# Antibody variants against an Arm DNA-binding domain-containing protein

Target, a bacterial Arm DNA-binding domain-containing protein: MPLADLAIRRAKPADKPQKLSDAGGLYLYVTVAGAKSWRWKYRFGGKEKVLALGLYPDVSLASARDARDDARRLLAQRGGPRASTRRPQRRPP

Starting antibody Fv, with heavy (HC) and light (LC) chains each numbered sequentially: VH: QVQLVQSGAEVKKPGASVKVSCKAFGYTSKLDNIHWVRQAPGQGLEWVGWINPWSGYTNYAQKFQGRVTMTRDTSISTAYMELSRLRSDDTAVYYCAREDFIERPLDIWGQGTMVTVSS VL: DIQMTQSPSSVSASVGDRVTIACRASESIDDDLNWYQQRPGKAPQLLIYAASNLQSGVPSRFSGSGSGTDFTLTINSLQPEDFATYYCQQYYDDYYTFGGGTKLEIK

Computed backbone of the complex, before any changes:
């Protein structure tokens, strides 16, 4: 279920860090100290990577989602010299 | 087509502070970090830290914790590095460089700013 | 802290030679290693990223290899413009540590 702004505001620190998932690899990481960090999980070169997008509330939910969408777009552009490979044409009825 | 242009040379006395600017021209992703790297005369490269100009998020080398502050002004596409309580061994060329957020290299560099600290 | 050791610290070579520069990490950094070239009085320039990927516009005589702790930059058939200082740099941890550099001089 995607995050709602109310859920973000109500999130409180706990004994362990918390991970509040949105969609598309975006999540809010809530530290034990109570900092709320936007993070984006992606894969590149066969490795899982995490990008920190900034702190809530300086970076809003809408801004974090925009940053995720921009990042996904830029990642897709890195298809490389194999761009001549055709995607399967599909048009299933 | 991205270019980084830095502010001019500075001469400072020990104990003072210096603030170097790095202005970006052309397209830069809001997810790219701006790094600061220094080089003392005749010496190697030393990483100082990075800032994300969109979010303001920073990461500093341990050596510079408490003396360096990195900021930005998004309205003019400019990142700043301020170093306080200067000593003579802070004399160096200070470079800014763009990190590509996907592959993580420093692929675009500014021209460098000479900071001289002398009594 | 991850420490990066380059060897040799300097090397003397002739145009046309093949040169190999080593970089060793104090612990495994997978392939999270970049190589930079710096000509005198100039800013560094990226040559190789992620241990082995050639940056756009860099001549094919440059190549990188290695993973884990041991990495190599190789220059085949040296050209006059290749006489510069070369730096490796890791980005595996939160600190982007550079090696001490290798100065490549004309014999």

All structures and outcomes here are computational: prediction, not an assay, decided each comparison.

Candidate 1. Binding-wise, the HC p.Arg104Tyr variant was predicted to be impaired relative to the starting design, the first incumbent. Arg104, in CDR-H3, had made no consistent contact with the target, and the tyrosine variant could not be placed reliably. The mutation traded a flexible, positive side chain for an aromatic ring, but the contacts did not explain the cost.

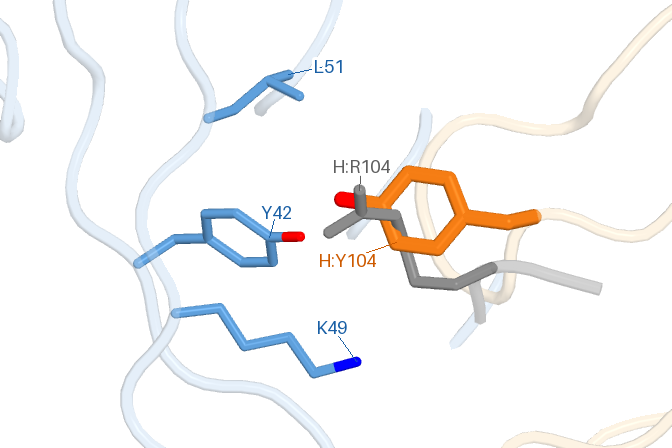
HC p.Arg104Tyr with target Tyr42, Lys49 and Leu51, showing the old side chain in gray, the new one in orange and target residues in blue. In every panel, a dashed line is a polar contact in that particular model; the text follows the consensus of the predictions, so the two can differ.

Candidate 2. Judged against the incumbent, the HC p.Ser55Trp variant's predicted hold on the target was looser. The small CDR-H2 serine had only grazed target Leu53, Gly54 and Val59. No dependable binding orientation emerged with tryptophan, possibly because there was too little room for its double ring.

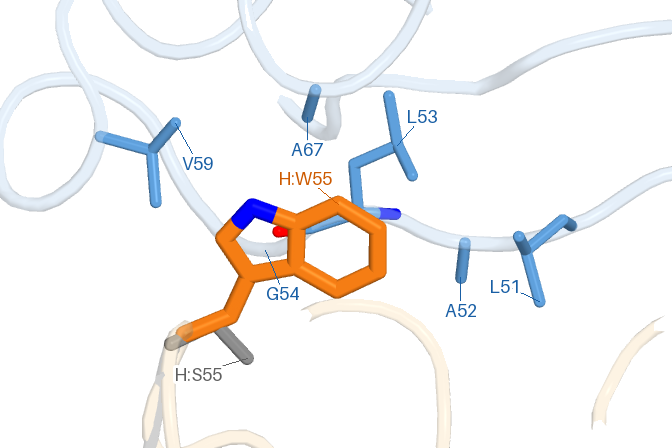
HC p.Ser55Trp, overlaid on the earlier design's pose, with target Leu53, Gly54 and Val59.

Candidate 3. Grafting HC p.Tyr57Arg + HC p.Ile102Val onto the incumbent left its modelled grip about the same, and neither mutation was kept. In CDR-H2, Tyr57 had rested against target Ala52, Gly54 and Leu55; arginine instead met Val59 and hydrogen-bonded to the Leu53 backbone. In CDR-H3, valine preserved isoleucine's contacts with target Phe44, Leu75 and Arg78 and added a backbone hydrogen bond to Tyr42. The antibody shifted, bringing HC Trp50 against target Leu53 and Gly54 and HC Leu31 against Leu74, while HC Trp54 left Ser63 and Ala67. Gains and losses may have cancelled.

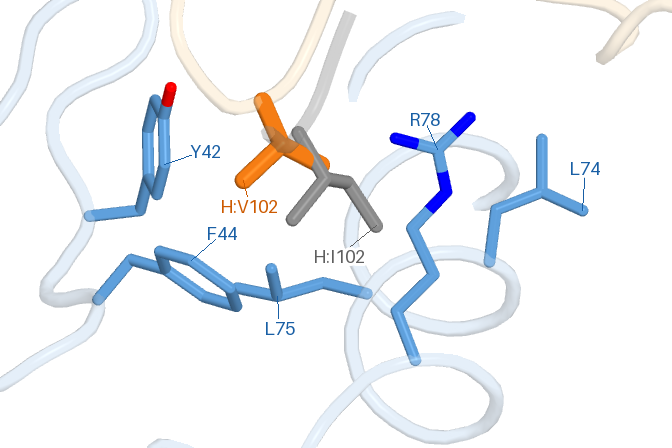
HC p.Ile102Val with target Tyr42, Phe44, Leu75 and Arg78.

Candidate 4. Predicted binding of the HC p.Ser55Gln + HC p.Ile102Phe variant was severely impaired. Both side chains grew, one beside target Leu53 and Gly54, the other where isoleucine had nestled among Phe44, Leu75 and Arg78. Crowding was plausible, but the complex was too uncertain to show it, and neither mutation could be blamed alone.

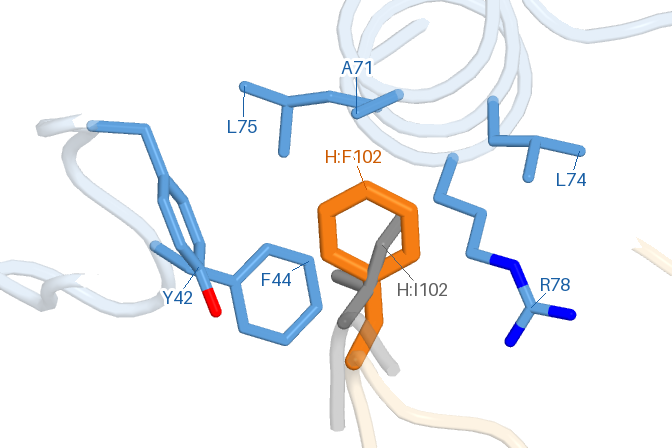
HC p.Ile102Phe with target Phe44, Leu74, Leu75 and Arg78.

Candidate 5. Compared with the incumbent, HC p.Ser55Val had a looser computed hold. Valine replaced the polar side chain near target Leu53, Gly54 and Val59 with a branched, greasy one, and its contacts could not be assigned with confidence. Since even this modest enlargement hurt, the loop may have depended on serine's small size or its hydroxyl.

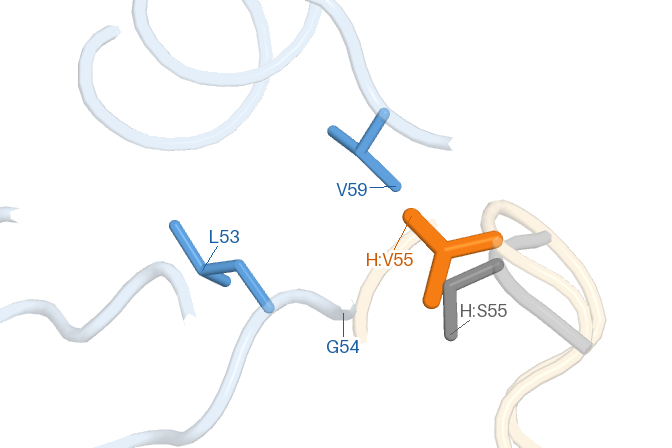
HC p.Ser55Val with target Leu53, Gly54 and Val59.

Candidate 6. Introducing LC p.Tyr91Glu left the predicted grip essentially unchanged, so the incumbent stayed. This CDR-L3 tyrosine had only brushed target Lys49. Glutamate could in principle pair with that lysine, but it formed no lasting target contact: a nearby opposite charge did not guarantee a salt bridge.

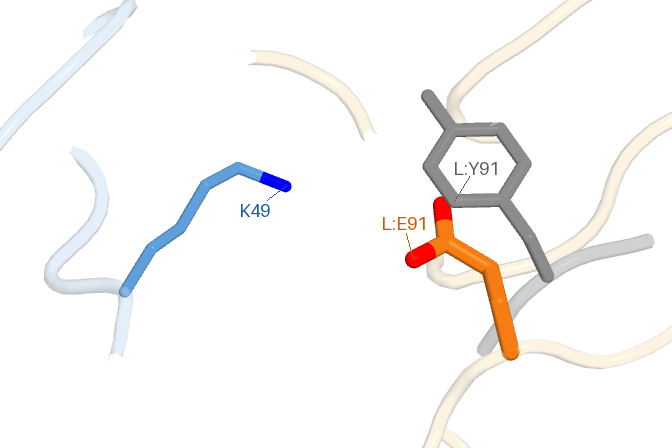
LC p.Tyr91Glu with target Lys49.

Candidate 7. In binding terms, HC p.Trp54Met was predicted to be impaired. The CDR-H2 tryptophan had spanned target Leu53 on a strand, Val59 in a loop, and Ser63 and Ala67 on a helix. The methionine variant had no reliable placement, and its slender side chain probably could not cover the surface that the broad ring had.

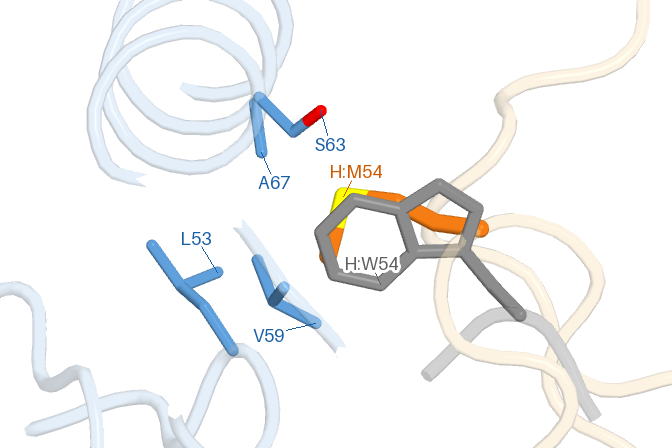
HC p.Trp54Met with target Leu53, Val59, Ser63 and Ala67.

Candidate 8. Against the incumbent, the modelled hold of HC p.Ser55Thr + LC p.Tyr91Leu was looser. The serine had lightly touched target Leu53, Gly54 and Val59, and the tyrosine Lys49; where their replacements sat was uncertain. Threonine keeps a hydroxyl but branches like valine, so the result fitted a size limit at HC position 55, although the LC mutation could also have contributed.

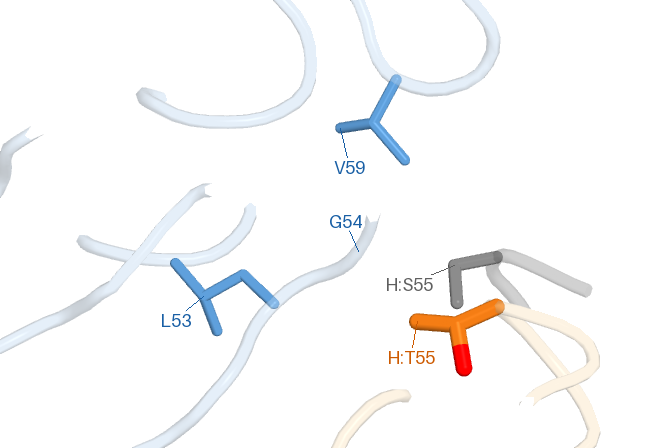
HC p.Ser55Thr with target Leu53, Gly54 and Val59.

Candidate 9. Adding HC p.Lys30Asn left the computed grip about where it was, and the mutation was not kept. In CDR-H1, lysine had lain against target Ala67 and Asp70 and formed a salt bridge with the latter. The shorter, neutral asparagine made no steady contact, and the antibody shifted. The salt bridge seemed dispensable, as ion pairs competing with water often are.

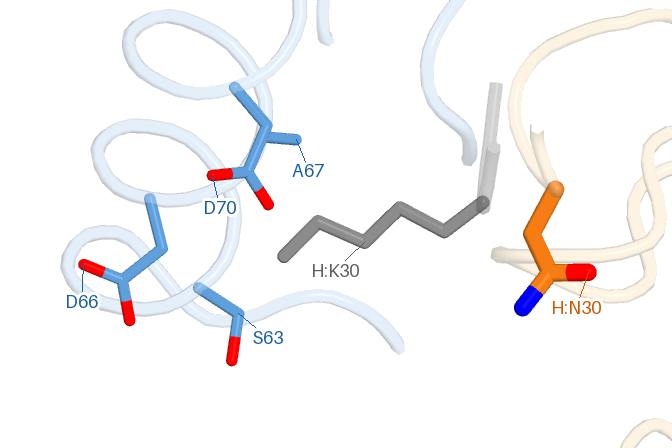
HC p.Lys30Asn with target Ser63, Asp66, Ala67 and Asp70.

Candidate 10. Binding-wise, the HC p.Asn52Leu variant was predicted to be greatly improved, and it became the incumbent. The CDR-H2 asparagine had found no regular partner on the target, whereas leucine packed against target Leu53. The two side chains are similar in size, so the gain likely came from chemistry: a hydrocarbon suited this hydrophobic strand residue better than a polar amide.

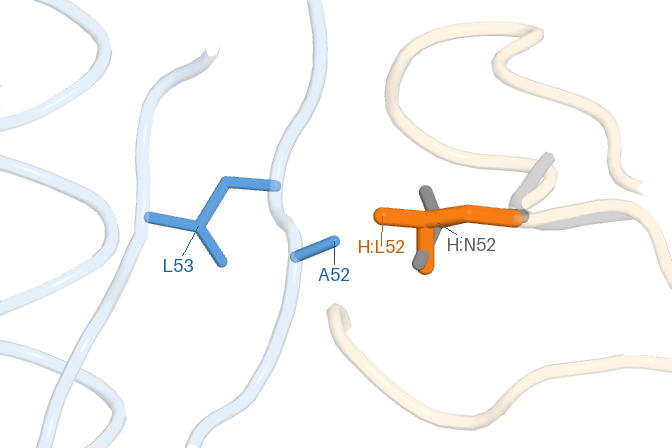
HC p.Asn52Leu with target Ala52 and Leu53.

Candidate 11. Judged against the new incumbent, the predicted hold of HC p.Lys30Asn was neither firmer nor looser, and lysine stayed. The salt bridge to target Asp70 again disappeared with no replacement from asparagine, while LC Asp32 gained one to target Lys47. That may have compensated, or HC Lys30 may simply have contributed little.

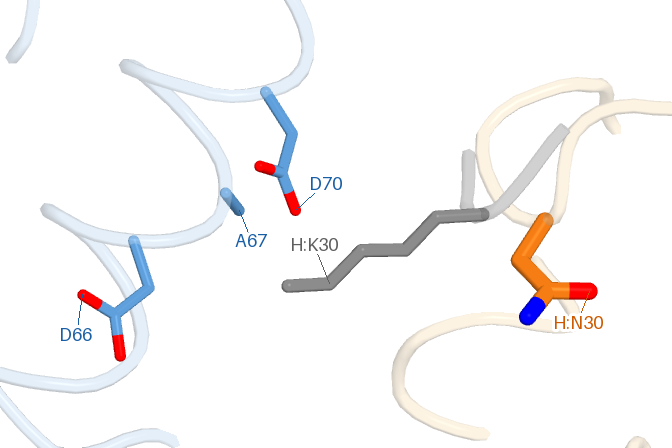
HC p.Lys30Asn with target Asp66, Ala67 and Asp70.

Candidate 12. Grafting HC p.Pro105Lys + LC p.Asp31Ala onto the incumbent improved its modelled grip, and both were carried forward. Neither proline nor lysine at this CDR-H3 position steadily touched the target. In CDR-L1, alanine gave up aspartate's salt bridges to target Lys47 and Lys49, while elsewhere HC Phe101 gained contact with target Trp40. Removing a rigid proline might have let CDR-H3 settle differently, but the contacts offered no clear explanation, and neither mutation was tested alone.

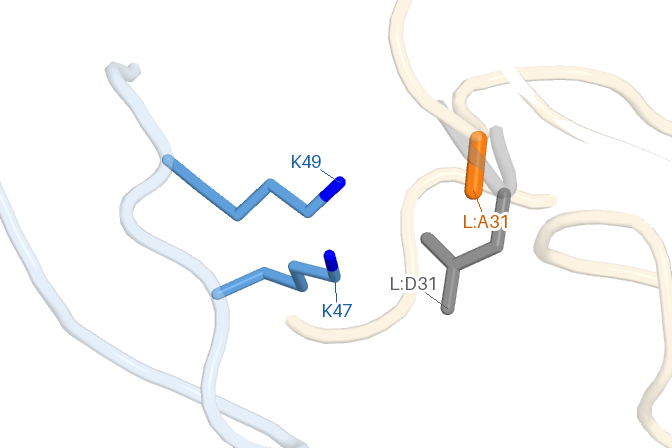
LC p.Asp31Ala with target Lys47 and Lys49.

Candidate 13. With HC p.Ser55Gln + HC p.Ile102Phe on this background, predicted binding was severely impaired. In the incumbent, Ser55 hydrogen-bonded to the backbone of target Leu53, and Ile102 combined a backbone hydrogen bond to target Tyr42 with packing against Phe44, Leu75 and Arg78. The larger pair again yielded no trustworthy complex, suggesting that the intervening mutations had not made room for it.

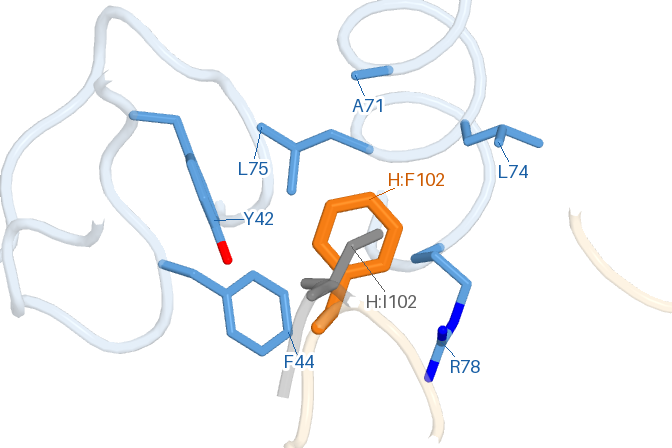
HC p.Ile102Phe with target Tyr42, Phe44, Leu75 and Arg78.

Candidate 14. Next to the incumbent, HC p.Tyr57Lys had a looser computed hold. Lysine still reached target Gly54 and Leu55 but lost Ala52. Elsewhere, HC Ile102 picked up target Leu74, and HC Lys30 stopped packing against Asp70. Glycine leaves a strand's backbone accessible, and a flat ring probably covered that stretch better than a flexible lysine.

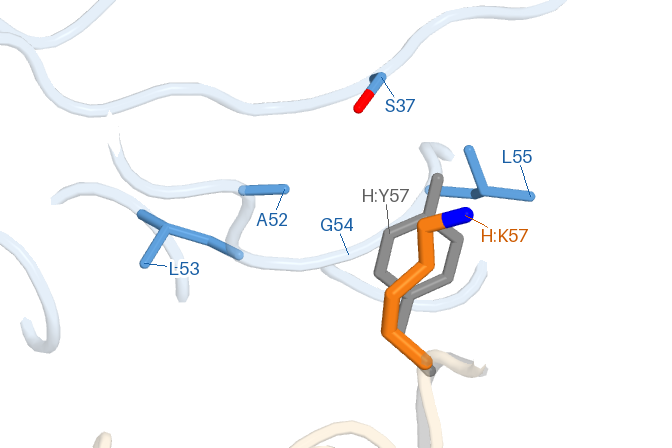
HC p.Tyr57Lys with target Ala52, Leu53, Gly54 and Leu55.

Candidate 15. Introducing HC p.Leu31Phe improved the predicted grip, making this the incumbent. The CDR-H1 leucine had touched target Leu51, Leu53 and Ala71. Phenylalanine retained these and extended along the helix to Ala67, Asp70 and Leu74. Its ring appeared to fill the space between strand and helix more fully, outweighing the loss of contact between HC Phe101 and target Trp40.

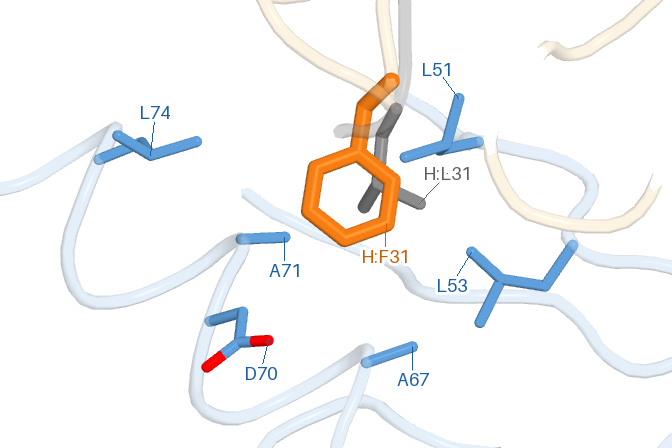
HC p.Leu31Phe with target Leu51, Leu53, Ala67, Asp70, Ala71 and Leu74.

Candidate 16. For HC p.Ile102Gln, modelled binding was impaired. Glutamine still lay against target Phe44, Leu75 and Arg78, but the backbone hydrogen bond moved from Tyr42 to Lys49. Neighbouring HC Phe101 gained target Leu75 while losing Leu51, Ala71 and Leu74. A polar residue at this largely hydrophobic site seemed to unsettle the packing next door.

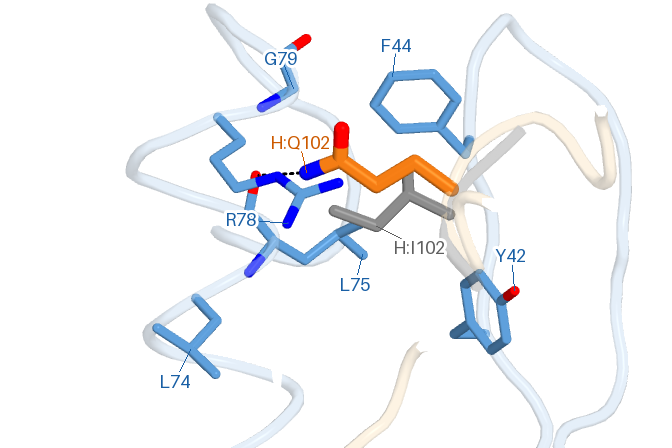
HC p.Ile102Gln with target Tyr42, Phe44, Leu75 and Arg78.

Candidate 17. Judged against the incumbent, the predicted hold of HC p.Phe31Trp + HC p.Ile102Trp was far looser. Despite its size, Trp31 retained only target Leu53 and Ala67. Trp102 added target Leu74 but lost the backbone hydrogen bond to Tyr42. The salt bridge from HC Asp100 to target Arg78 also went, as did the packing of HC Lys30 against Asp70 and HC Phe101 against Ala71. One or both tryptophans were probably too bulky to seat properly.

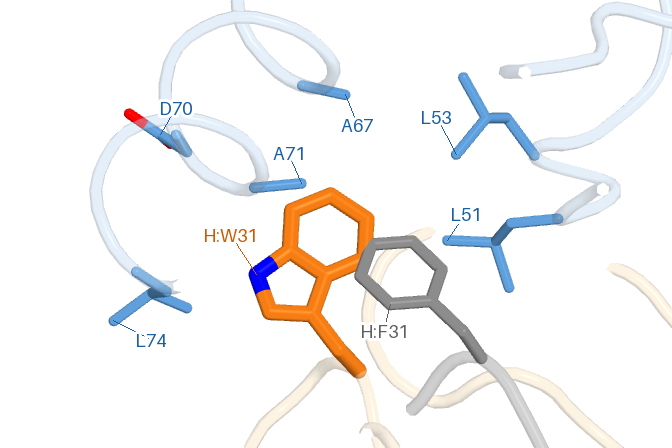
HC p.Phe31Trp with target Leu51, Leu53, Ala67, Asp70, Ala71 and Leu74.

Candidate 18. Grafting HC p.Tyr27Phe + HC p.Leu52Glu onto the incumbent greatly loosened its computed grip. In CDR-H1, phenylalanine lost tyrosine's glancing contact with target Leu74. Glutamate merely skimmed target Ala52, Leu53 and Gly54, where leucine had packed against Leu53. HC Ser55 and Tyr57 also lost their interactions with target Leu53, and HC Trp54 left Ser63. A charge beside that hydrophobic residue was the likelier cause, though the mutations were not separated.

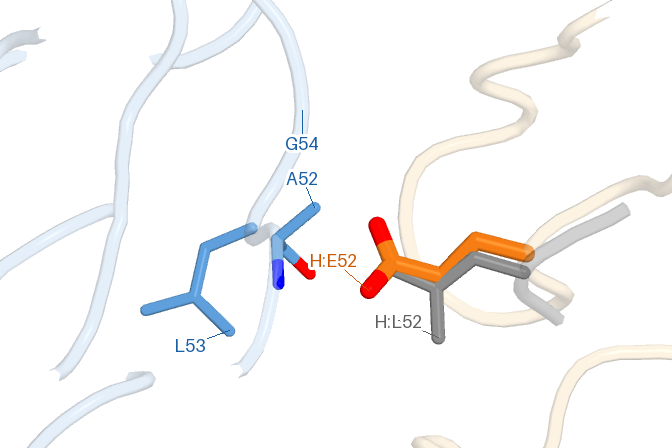
HC p.Leu52Glu with target Ala52, Leu53 and Gly54.

The best design overall was candidate 15, predicted to bind far better than the start. It carried HC p.Leu31Phe + HC p.Asn52Leu + HC p.Pro105Lys + LC p.Asp31Ala, and its interface was modelled with confidence.

Final sequence: VH: QVQLVQSGAEVKKPGASVKVSCKAFGYTSKFDNIHWVRQAPGQGLEWVGWILPWSGYTNYAQKFQGRVTMTRDTSISTAYMELSRLRSDDTAVYYCAREDFIERKLDIWGQGTMVTVSS VL: DIQMTQSPSSVSASVGDRVTIACRASESIDADLNWYQQRPGKAPQLLIYAASNLQSGVPSRFSGSGSGTDFTLTINSLQPEDFATYYCQQYYDDYYTFGGGTKLEIK

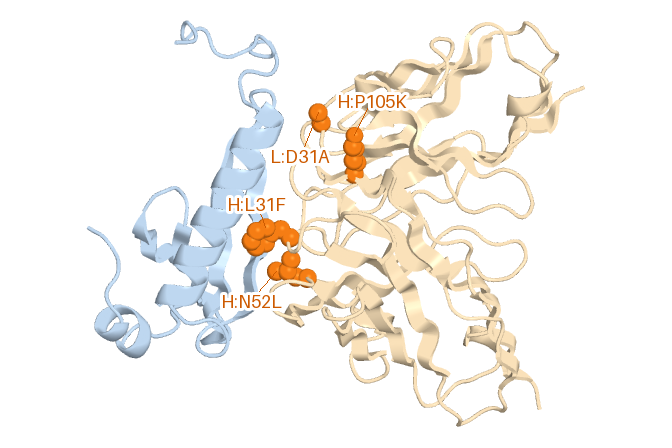
The whole final complex, with the target in pale blue, the antibody in pale orange and side chains that differ from the start as orange spheres.

The predictions favoured a binder that covered the target's hydrophobic strand and helix surfaces with closely fitting HC side chains. Around target Leu53, that meant phenylalanine at HC 31, leucine at 52, tryptophan at 54, a small hydrogen-bonding serine at 55 and tyrosine at 57. In CDR-H3, Phe101 covered target Leu51, Ala71 and Leu74, while Ile102 met Phe44, Leu75 and Arg78, and both formed backbone hydrogen bonds to Tyr42. A compact, branched hydrophobe seemed to suit HC 102, where valine was tolerated alongside arginine at 57.

Salt bridges accompanied this core, from HC Asp100 and Glu103 to target Arg78, LC Asp32 to Lys49 and LC Asp94 to Arg39, but those antibody residues were never mutated. The bridges from HC Lys30 and LC Asp31 appeared expendable. The predictions argued against enlarging HC 55, or placing methionine at HC 54, lysine at 57, tyrosine at 104, or polar residues at 52 or 102. Tryptophan at HC 31 and aromatic rings at 102 also looked unfavourable, although that evidence came only from paired mutations.